Client: How can a binder grip a surface that mixes greasy side chains with charged and polar groups, which give up water only reluctantly? My target is an RpiR family transcriptional regulator.

Target sequence: MFSNQVLNQFSELDYEVYNFILKNSEKIPYMTIREFANEAHVSTTTIARFCRKVNCNGFSEFKIRYKMEQESTKPMKQGFDSSSIIDFFQRIETESFHEQLKSIANIIAEKKQIIFLGIGNSGIIAEYASRYFCNIGIFATGINNPMFPINLEFPKESIIIILSVEGETDILIENSELIKQCNSTVVSITNSKNSTLAKISDYNISYYIQRERTVYKKMKVDITSQLPAVYIVEALAKLAVQRKQG

Starting nanobody: EVQLVESGGRLVRTGGSLRLSCAASGYTSNSYITGWFRQAPGKEREVVAAINLRLGDTWYADSVKGRFTISRDNAKNTVYLQMNSLKPEDTAVYYCARPFPGNTLGFSPSEFDYWGQGTQVTVSS

Folding the sequences together gives this model.
Amino acid sequence: MFSNQVLNQFSELDYEVYNFILKNSEKIPYMTIREFANEAHVSTTTIARFCRKVNCNGFSEFKIRYKMEQESTKPMKQGFDSSSIIDFFQRIETESFHEQLKSIANIIAEKKQIIFLGIGNSGIIAEYASRYFCNIGIFATGINNPMFPINLEFPKESIIIILSVEGETDILIENSELIKQCNSTVVSITNSKNSTLAKISDYNISYYIQRERTVYKKMKVDITSQLPAVYIVEALAKLAVQRKQG
Amino acid sequence: EVQLVESGGRLVRTGGSLRLSCAASGYTSNSYITGWFRQAPGKEREVVAAINLRLGDTWYADSVKGRFTISRDNAKNTVYLQMNSLKPEDTAVYYCARPFPGNTLGFSPSEFDYWGQGTQVTVSS
């Protein structure tokens, strides 16, 4: 994210922000913009401008991308260790993330029709999510079929929860636009809030785990872990039950 | 760049009412969440209310439920906070804020990227 082209565009104040980041690299992912501003002796507006110069749409995205780039450049963090999953659980131990899940779970609890939608590995998680919801006492449907005729009318009291790691699958993006035309609620669960699906959804939950791909017989196959998505759907189910019982 | 400008803050007596406005410019059509936050002297900035501009969904902090109402005028690109039954503990600088990009429901200040300059509300005893 700090290419020579980007660095050449830095003002003196941008270099002050940049130098603070370098000296405090281990703290950055866990800081609020306000804490950063106070410790770096700059305004939050300065930090927001800095983030845009490094092609981030805000400090929240900057923190996630910075952490992911730190781990991708560490020789001891590549391969099969559990560090990315541990990092995910450490990052979600915030009141902000818990309030995000509660808010979406409250929306789910008020809806009459709950649909999980996904393709491939995410389609399997959509089916898992619907079964988990049903087992905990909330009826939900899981759709693991890209050719399902989503353009049928949905009731206005419906919520469609779309699971997609990359969030760039054309048929899911098209389906989300059709669902929005029915005045139904679209929620996406994606790896990044910068994906197309995340940007067009009414609400998004992003988990920012290290992406993994492999090539098998000339096909790119996404093998990114689904553990964050599984945690999120289970948490949403439990929170929605609590809301209905309260 | 998203630009947010708050207005309407002033001195009011306990039990009084006040309406704040947040005018927005320079944002994309897919950014639907706007939040109101407040910061009292010596305290951390806290969420007061939020609204989804497409769906009209609203959220309120427990401390203001039933007294405050968030609303929108999409034609004017403006979000309002109607504050009724004001108490001295409502005294604070009030900020509007938006996450960018996307439509995050996290209500910590750290989930919001664009902030207005703030407007002072003072509630006298």
């Amino acid at each position: 994210m700090f290419s020579n082209q980007v660095l050449n565009q830095f003002s003196e104040l941008d270099y002050e922000v940049y130098n603070f980041i370098l000296k405090n690299s281990e703290k950055i992912p866990y800081m609020t913009i306000r804490e950063f501003a106070n410790e770096a002796h700059v305004s939050t507006t300065t930090i927001a401008r800095f983030c845009r110069k490094v092609n981030c749409n805000g400090f929240s995205e900057f923190k996630i991308r910075y952490k992911m780039e730190q781990e991708s450049t560490k020789p001891m963090k590549q391969g099969f260790d559990s560090s990315s999953i541990i990092d995910f659980f450490q990052r979600i131990e915030t009141e902000s993330f818990h309030e995000q899940l509660k808010s979406i779970a409250n929306i789910i609890a008020e809806k009459k029709q709950i649909i999980f939608l996904g393709i491939g590995n995410s389609g399997i998680i959509a089916e898992y999510a619907s079964r988990y919801f049903c087992n905990i006492g909330i009826f939900a449907t899981g759709i693991n079929n890209p050719m399902f005729p989503i353009n049928l009318e949905f009731p206005k009291e419906s919520i469609i929860i779309i699971l997609s790691v990359e969030g760039e699958t054309d048929i899911l993006i098209e389906n989300s636009e059709l669902i929005k035309q029915c005045n139904s609620t679209v929620v996406s669960i994606t790896n990044s809030k910068n994906s197309t699906l995340a940007k067009i959804s009414d609400y998004n939950i992003s988990y920012y785990i290290q992406r993994e791909r492999t090539v098998y017989k000339k096909m790119k196959v996404d093998i990114t872990s689904q553990l964050p998505a599984v945690y999120i759907v289970e948490a949403l189910a439990k929170l929605a039950v609590q809301r209905k019982q309260g | 760049e998203v630009q947010l400008v708050e207005s309407g803050g002033r001195l009011v007596r306990t039990g009084g009412s006040l309406r704040l406005s947040c005018a927005a410019s320079g944002y994309t059509s897919n950014s639907y969440i706007t939040g109101w936050f407040r910061q009292a002297p010596g305290k951390e900035r806290e969420v007061v209310a939020a609204i989804n501009l497409r769906l009209g969904d609203t959220w309120y902090a427990d401390s203001v439920k039933g007294r405050f109402t968030i609303s929108r005028d999409n034609a004017k690109n403006t979000v309002y906070l109607q504050m009724n039954s004001l108490k001295p503990e409502d005294t604070a600088v009030y900020y509007c804020a938006r996450p960018f990009p996307g439509n995050t429901l996290g209500f910590s200040p750290s989930e919001f990227d664009y902030w207005g300059q703030g407007t002072q509300v003072t509630v006298s005893s």

Consultant: We can compare candidates with the best design so far, the parent sequence. Every structure and effect here is computed, without experimental confirmation. Numbering runs sequentially along each chain, not by an antibody scheme.

Client: In the binder's CDR2, Asn52 hydrogen-bonds to and rests against target Tyr203. What happens to affinity with the swap N52L?

Consultant: Predicted affinity falls sharply, and no reliable binding mode emerges. Leucine cannot make that bond and may fit poorly.

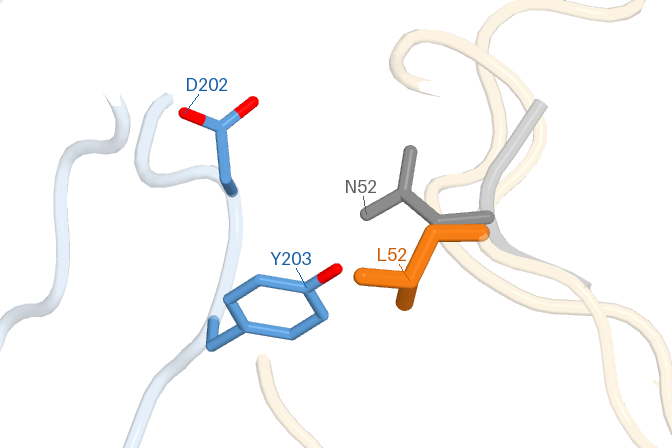
N52L on the parent's pose near target Asp202 and Tyr203, with the old side chain gray, the new orange and target residues blue. Dashes in these pictures mark polar contacts in a single prediction; the discussion ignores those that don't recur across predictions.

Client: Ser108 in CDR3 grazes target Ser96. Is S108T a gain, a loss or neutral?

Consultant: Neutral, as modelled. Threonine sits more snugly against that serine, apparently to little effect, so the parent sequence stays.

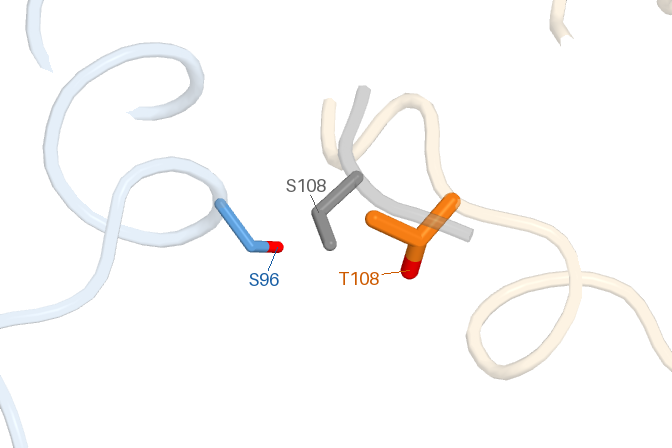
S108T beside target Ser96.

Client: Phe100 in CDR3 has no lasting target contact. What happens to binding with F100R?

Consultant: Predicted binding improves, and F100R is carried forward. Arginine finds no consistent partner either, so the contacts don't explain the gain.

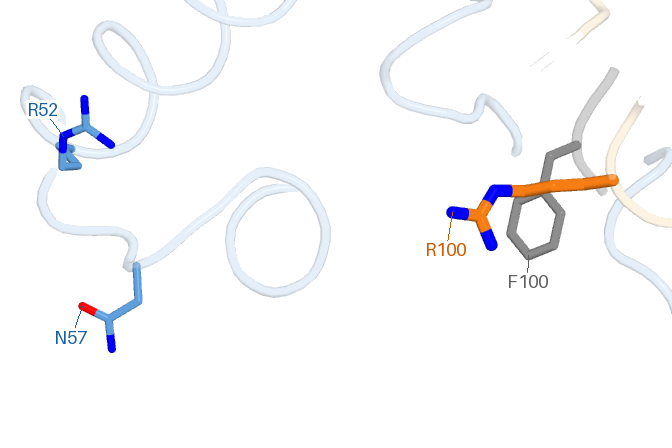
F100R with target Arg52 and Asn57.

Client: In CDR1, Asn30 brushes target Lys199 and Ile200, and Tyr32 brushes target Lys180. CDR3's Gly102 skims target Ala198, Lys199 and Asn204. Would N30Q, Y32D and G102Q together raise or lower binding?

Consultant: Lower it, the prediction says. Both CDR1 residues drift out of contact, and binder Gln102 just reaches target Lys193. The pose shifts: binder Asp57 gains a salt bridge to target Lys111, but binder Arg54 loses its hydrogen bonds to the target backbone. That trade may be costly, though no single swap can be blamed.

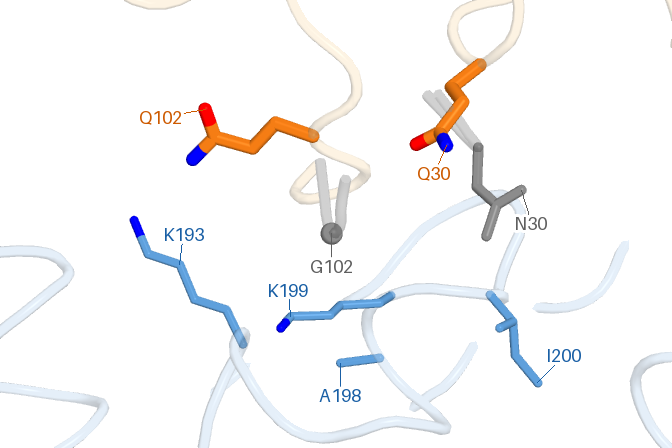
G102Q and N30Q with target Lys193, Ala198, Lys199 and Ile200.

Client: Arg54 in CDR2 forms a salt bridge with target Asp202 and hydrogen-bonds to the backbone of target Lys180 and Ser184. What does R54Y do to the strength of the complex?

Consultant: It is predicted to weaken it greatly, leaving no dependable pose. Tyrosine presumably cannot replace arginine's positive charge and multiple hydrogen-bond donors.

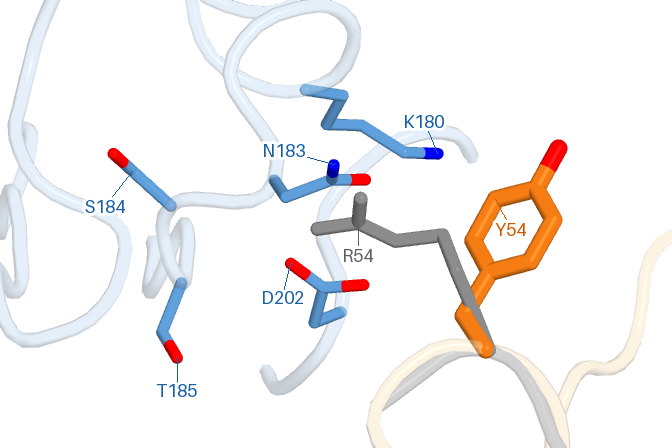
R54Y on the parent's pose near target Lys180, Ser184 and Asp202.

Client: Binder Gly102 lies lightly against target Ala198, Lys199 and Asn204. How does affinity respond to G102R alone?

Consultant: Computed affinity drops steeply, and the binder's placement becomes uncertain. The loop may need glycine's small size or backbone freedom.

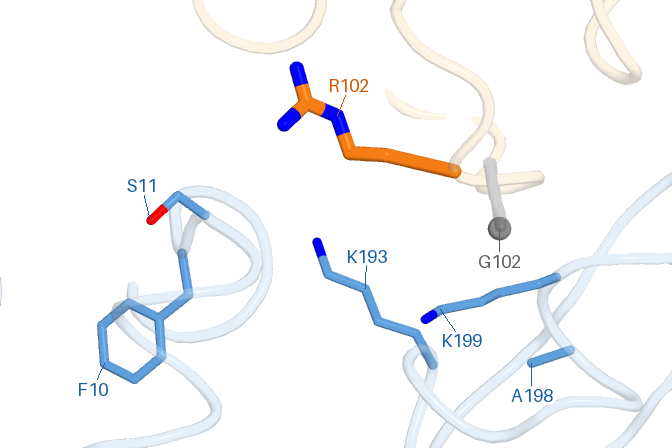
G102R with target Phe10, Ser11, Lys193, Ala198 and Lys199.

Client: Returning to binder Asn52 and its hydrogen bond to target Tyr203, how would you label N52H?

Consultant: A predicted loss. Histidine hydrogen-bonds to target Asp202 and leans on Tyr203, but no longer bonds to that tyrosine. As with leucine, asparagine's compact polar geometry seems hard to replace.

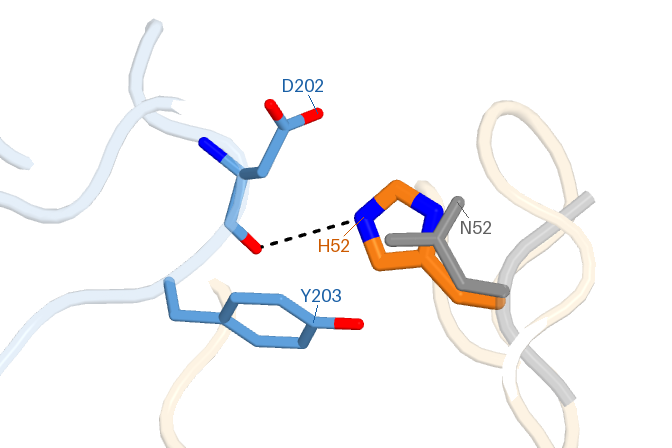
N52H beside target Asp202 and Tyr203.

Client: Binder Ile33 grazes target Tyr203, binder Arg54 pairs with target Asp202, and binder Gly106 skims target Ser96 and Gln100. What happens with I33T, R54Q and G106T?

Consultant: Modelled binding deteriorates badly, with no settled arrangement. Losing the salt bridge is a plausible cause, but the three effects cannot be separated.

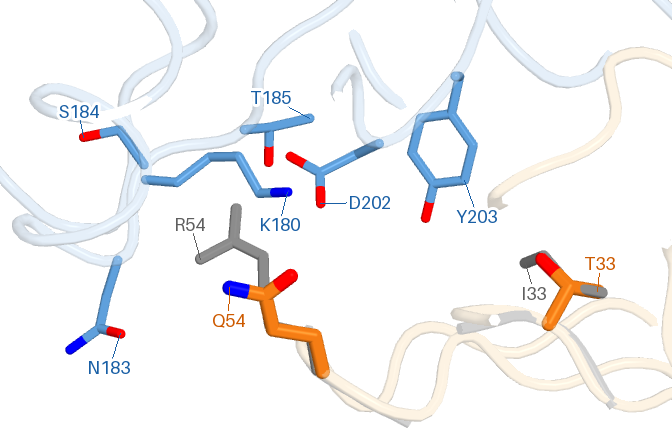
R54Q and I33T on the parent's pose near target Lys180, Asp202 and Tyr203.

Client: Binder Arg54 also lies against target Lys180, close to its like charge. Would R54L raise or lower binding?

Consultant: It is expected to lower it greatly, and no trustworthy pose remains. Leucine removes any repulsion, but the lost salt bridge and hydrogen bonds probably matter much more.

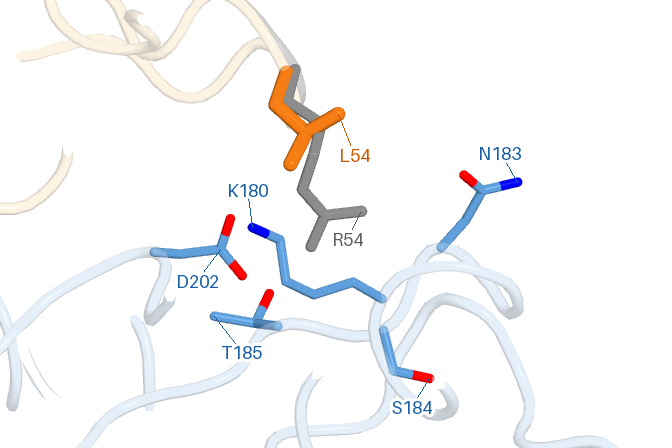
R54L on the parent's pose near target Lys180, Ser184 and Asp202.

Client: Leu105 in CDR3 nestles against target Ser103, Ile104 and Tyr203. Binder Tyr32 brushes target Lys180, and binder Gly106 brushes target Ser96 and Gln100. What do Y32N, L105H and G106H do to the complex?

Consultant: They weaken it in the prediction. The light contacts persist, but binder His105 only grazes leucine's former partners. Looser hydrophobic packing may be responsible, though that swap isn't isolated.

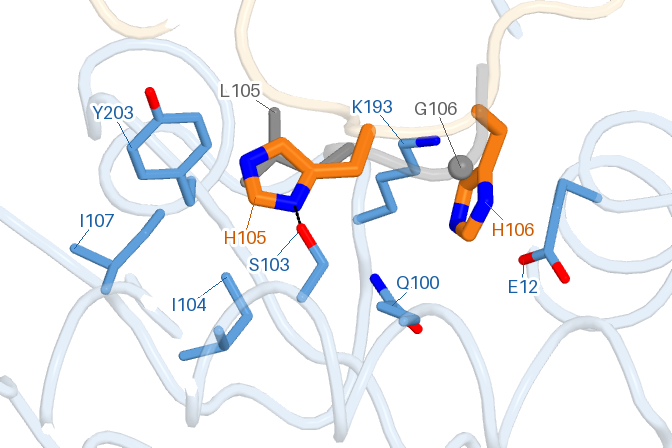
L105H and G106H with target Gln100, Ser103, Ile104 and Tyr203.

Client: Binder Arg54, Trp59 and Ser110 contact target Asp202, Tyr203 and Asn38, respectively. What happens to affinity with R54W, W59V and S110H?

Consultant: Predicted affinity plunges, and the candidate has no convincing placement. That fits the other Arg54 replacements, although the accompanying swaps may contribute.

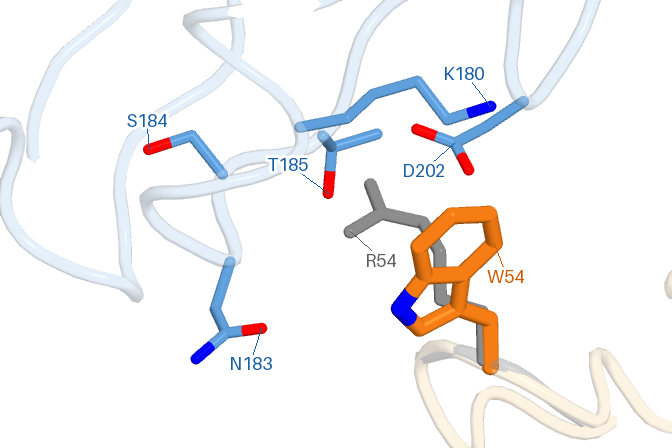
R54W on the parent's pose near target Lys180, Ser184 and Asp202.

Client: Asp57 in CDR2 hydrogen-bonds to target Tyr203, which binder Ile33 grazes, while binder Gly102 skims the target around Lys199. Gain, loss or neutral for I33A, D57N and G102A?

Consultant: A large computed loss, without a reliable pose. A disturbed grip on the tyrosine or crowding at the glycine position could each play a part.

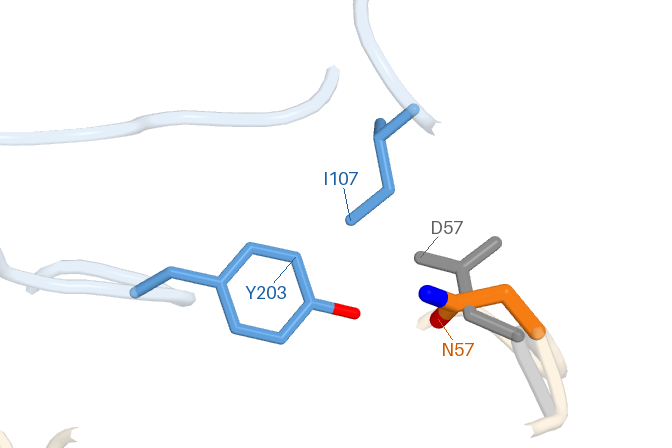
D57N on the parent's pose near target Ile107 and Tyr203.

Client: Leu55 in CDR2 rests on target Thr185, Asp202 and Tyr203. CDR3's Pro101 presses against target Lys199, which binder Asn30 brushes. What happens to binding with N30G, L55R and P101G?

Consultant: It is predicted to improve, and all three join the parent sequence. Binder Arg55 keeps leucine's packing and adds hydrogen bonds to target Asn183 and Thr185, despite the target's nearby Lys111. Both glycines make only light contact. Arginine's long stem and polar tip may suit this mixed patch, but the credit belongs to the set.

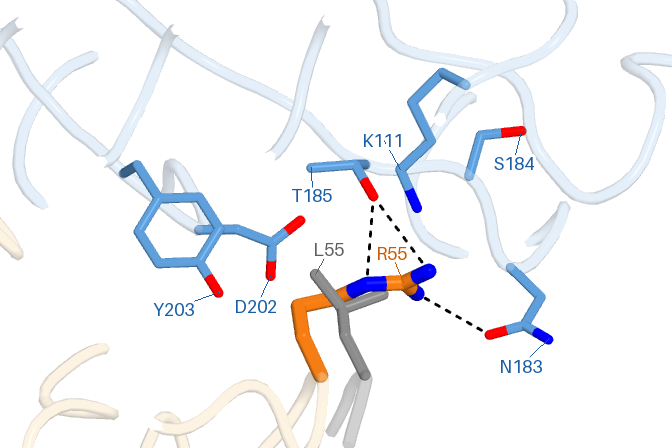
L55R with target Lys111, Asn183, Thr185, Asp202 and Tyr203.

Client: Trp59 in CDR2 now lies against target Ser103 and Tyr203. Would W59N raise or lower binding?

Consultant: Lower it, as modelled. Asparagine merely brushes the serine, and target Tyr203 loses packing from both this position and binder Ile33. The broad ring probably supplies coverage that a small amide cannot.

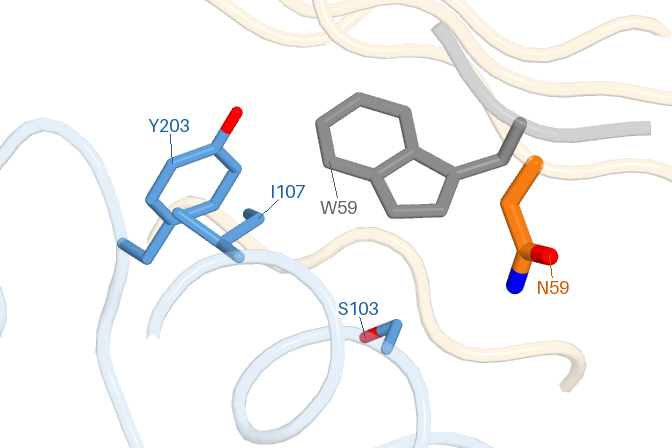
W59N with target Ser103, Ile107 and Tyr203.

Client: Binder Arg54 still pairs with target Asp202. Binder Gly102 now shares a backbone hydrogen bond with target Lys193, which binder Asp113 just reaches. What do R54Y, G102E and D113K do to the complex?

Consultant: They severely weaken the predicted complex, leaving its geometry unresolved. R54Y does comparable harm alone in an earlier parent sequence; replacing glycine and putting lysine near lysine may compound it.

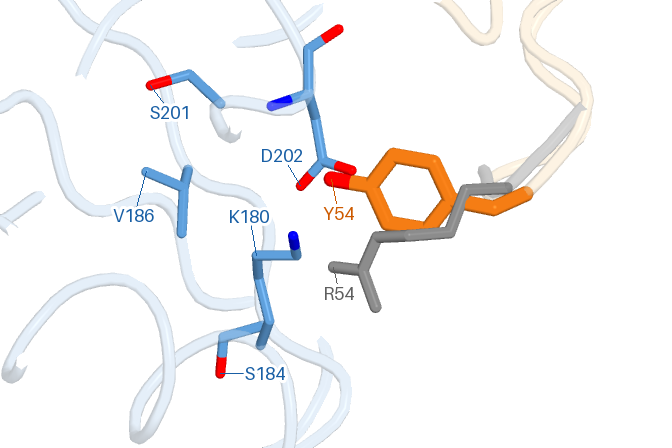
R54Y on the parent's pose near target Lys180, Ser184 and Asp202.

Client: The backbone of binder Gly106 hydrogen-bonds to target Ser96. What happens to affinity with G106D?

Consultant: Predicted affinity rises, and the swap is kept. Aspartate hydrogen-bonds to target Ser96 and fits against it and Gln100. Binder Thr104 gains a hydrogen bond to target Gln100, and binder Asp113 a salt bridge to target Lys193, although binder Arg54 loses its bond to target Ser184. CDR3 seems to settle better overall.

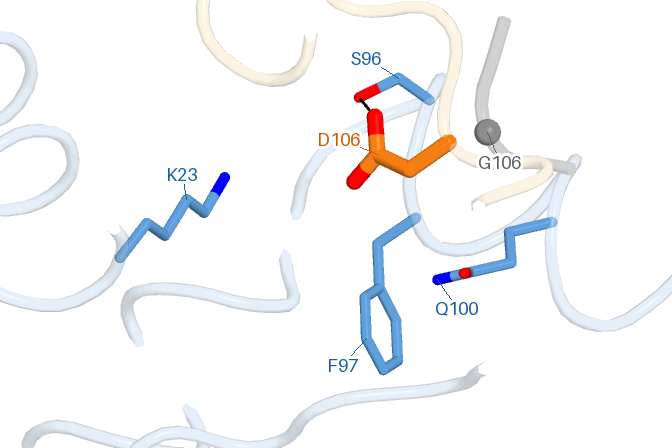
G106D with target Lys23, Ser96, Phe97 and Gln100.

Client: Which candidate ranks highest?

Consultant: The one carrying N30G, L55R, F100R, P101G and G106D. Its interface is confidently modelled, and its predicted binding is far better than the start's.

Final sequence: EVQLVESGGRLVRTGGSLRLSCAASGYTSGSYITGWFRQAPGKEREVVAAINLRRGDTWYADSVKGRFTISRDNAKNTVYLQMNSLKPEDTAVYYCARPRGGNTLDFSPSEFDYWGQGTQVTVSS

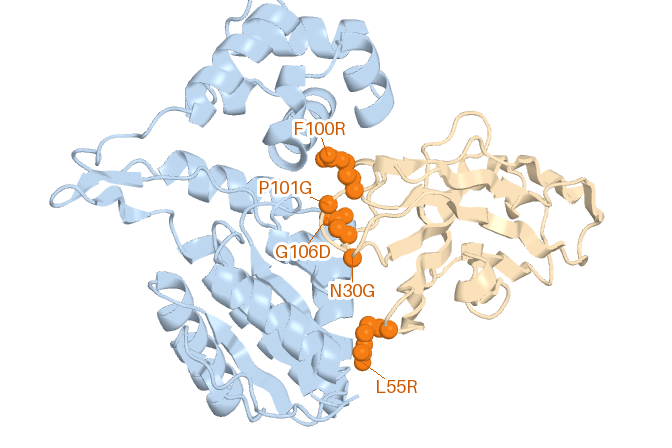
The whole final complex, with the target pale blue, the binder pale orange and side chains that differ from the start as orange spheres.

Client: So what does this target want from a binder?

Consultant: The predictions favor a CDR2 built around target Asp202 and Tyr203. On the binder, that means Arg54 for charge pairing and backbone bonds, compact polar Asn52 and Asp57 for hydrogen bonds, broad aromatic Trp59, and probably Arg55 to combine packing with polar contacts.

In the binder's CDR3, they favor tiny Gly102, probably hydrophobic Leu105, and Asp106 facing target Ser96, with acidic Glu111 and Asp113 meeting target lysines. Binder Arg100 is preferred for unclear reasons. They argue against replacing Arg54 with neutral side chains, enlarging Asn52 or Gly102, and shrinking Trp59.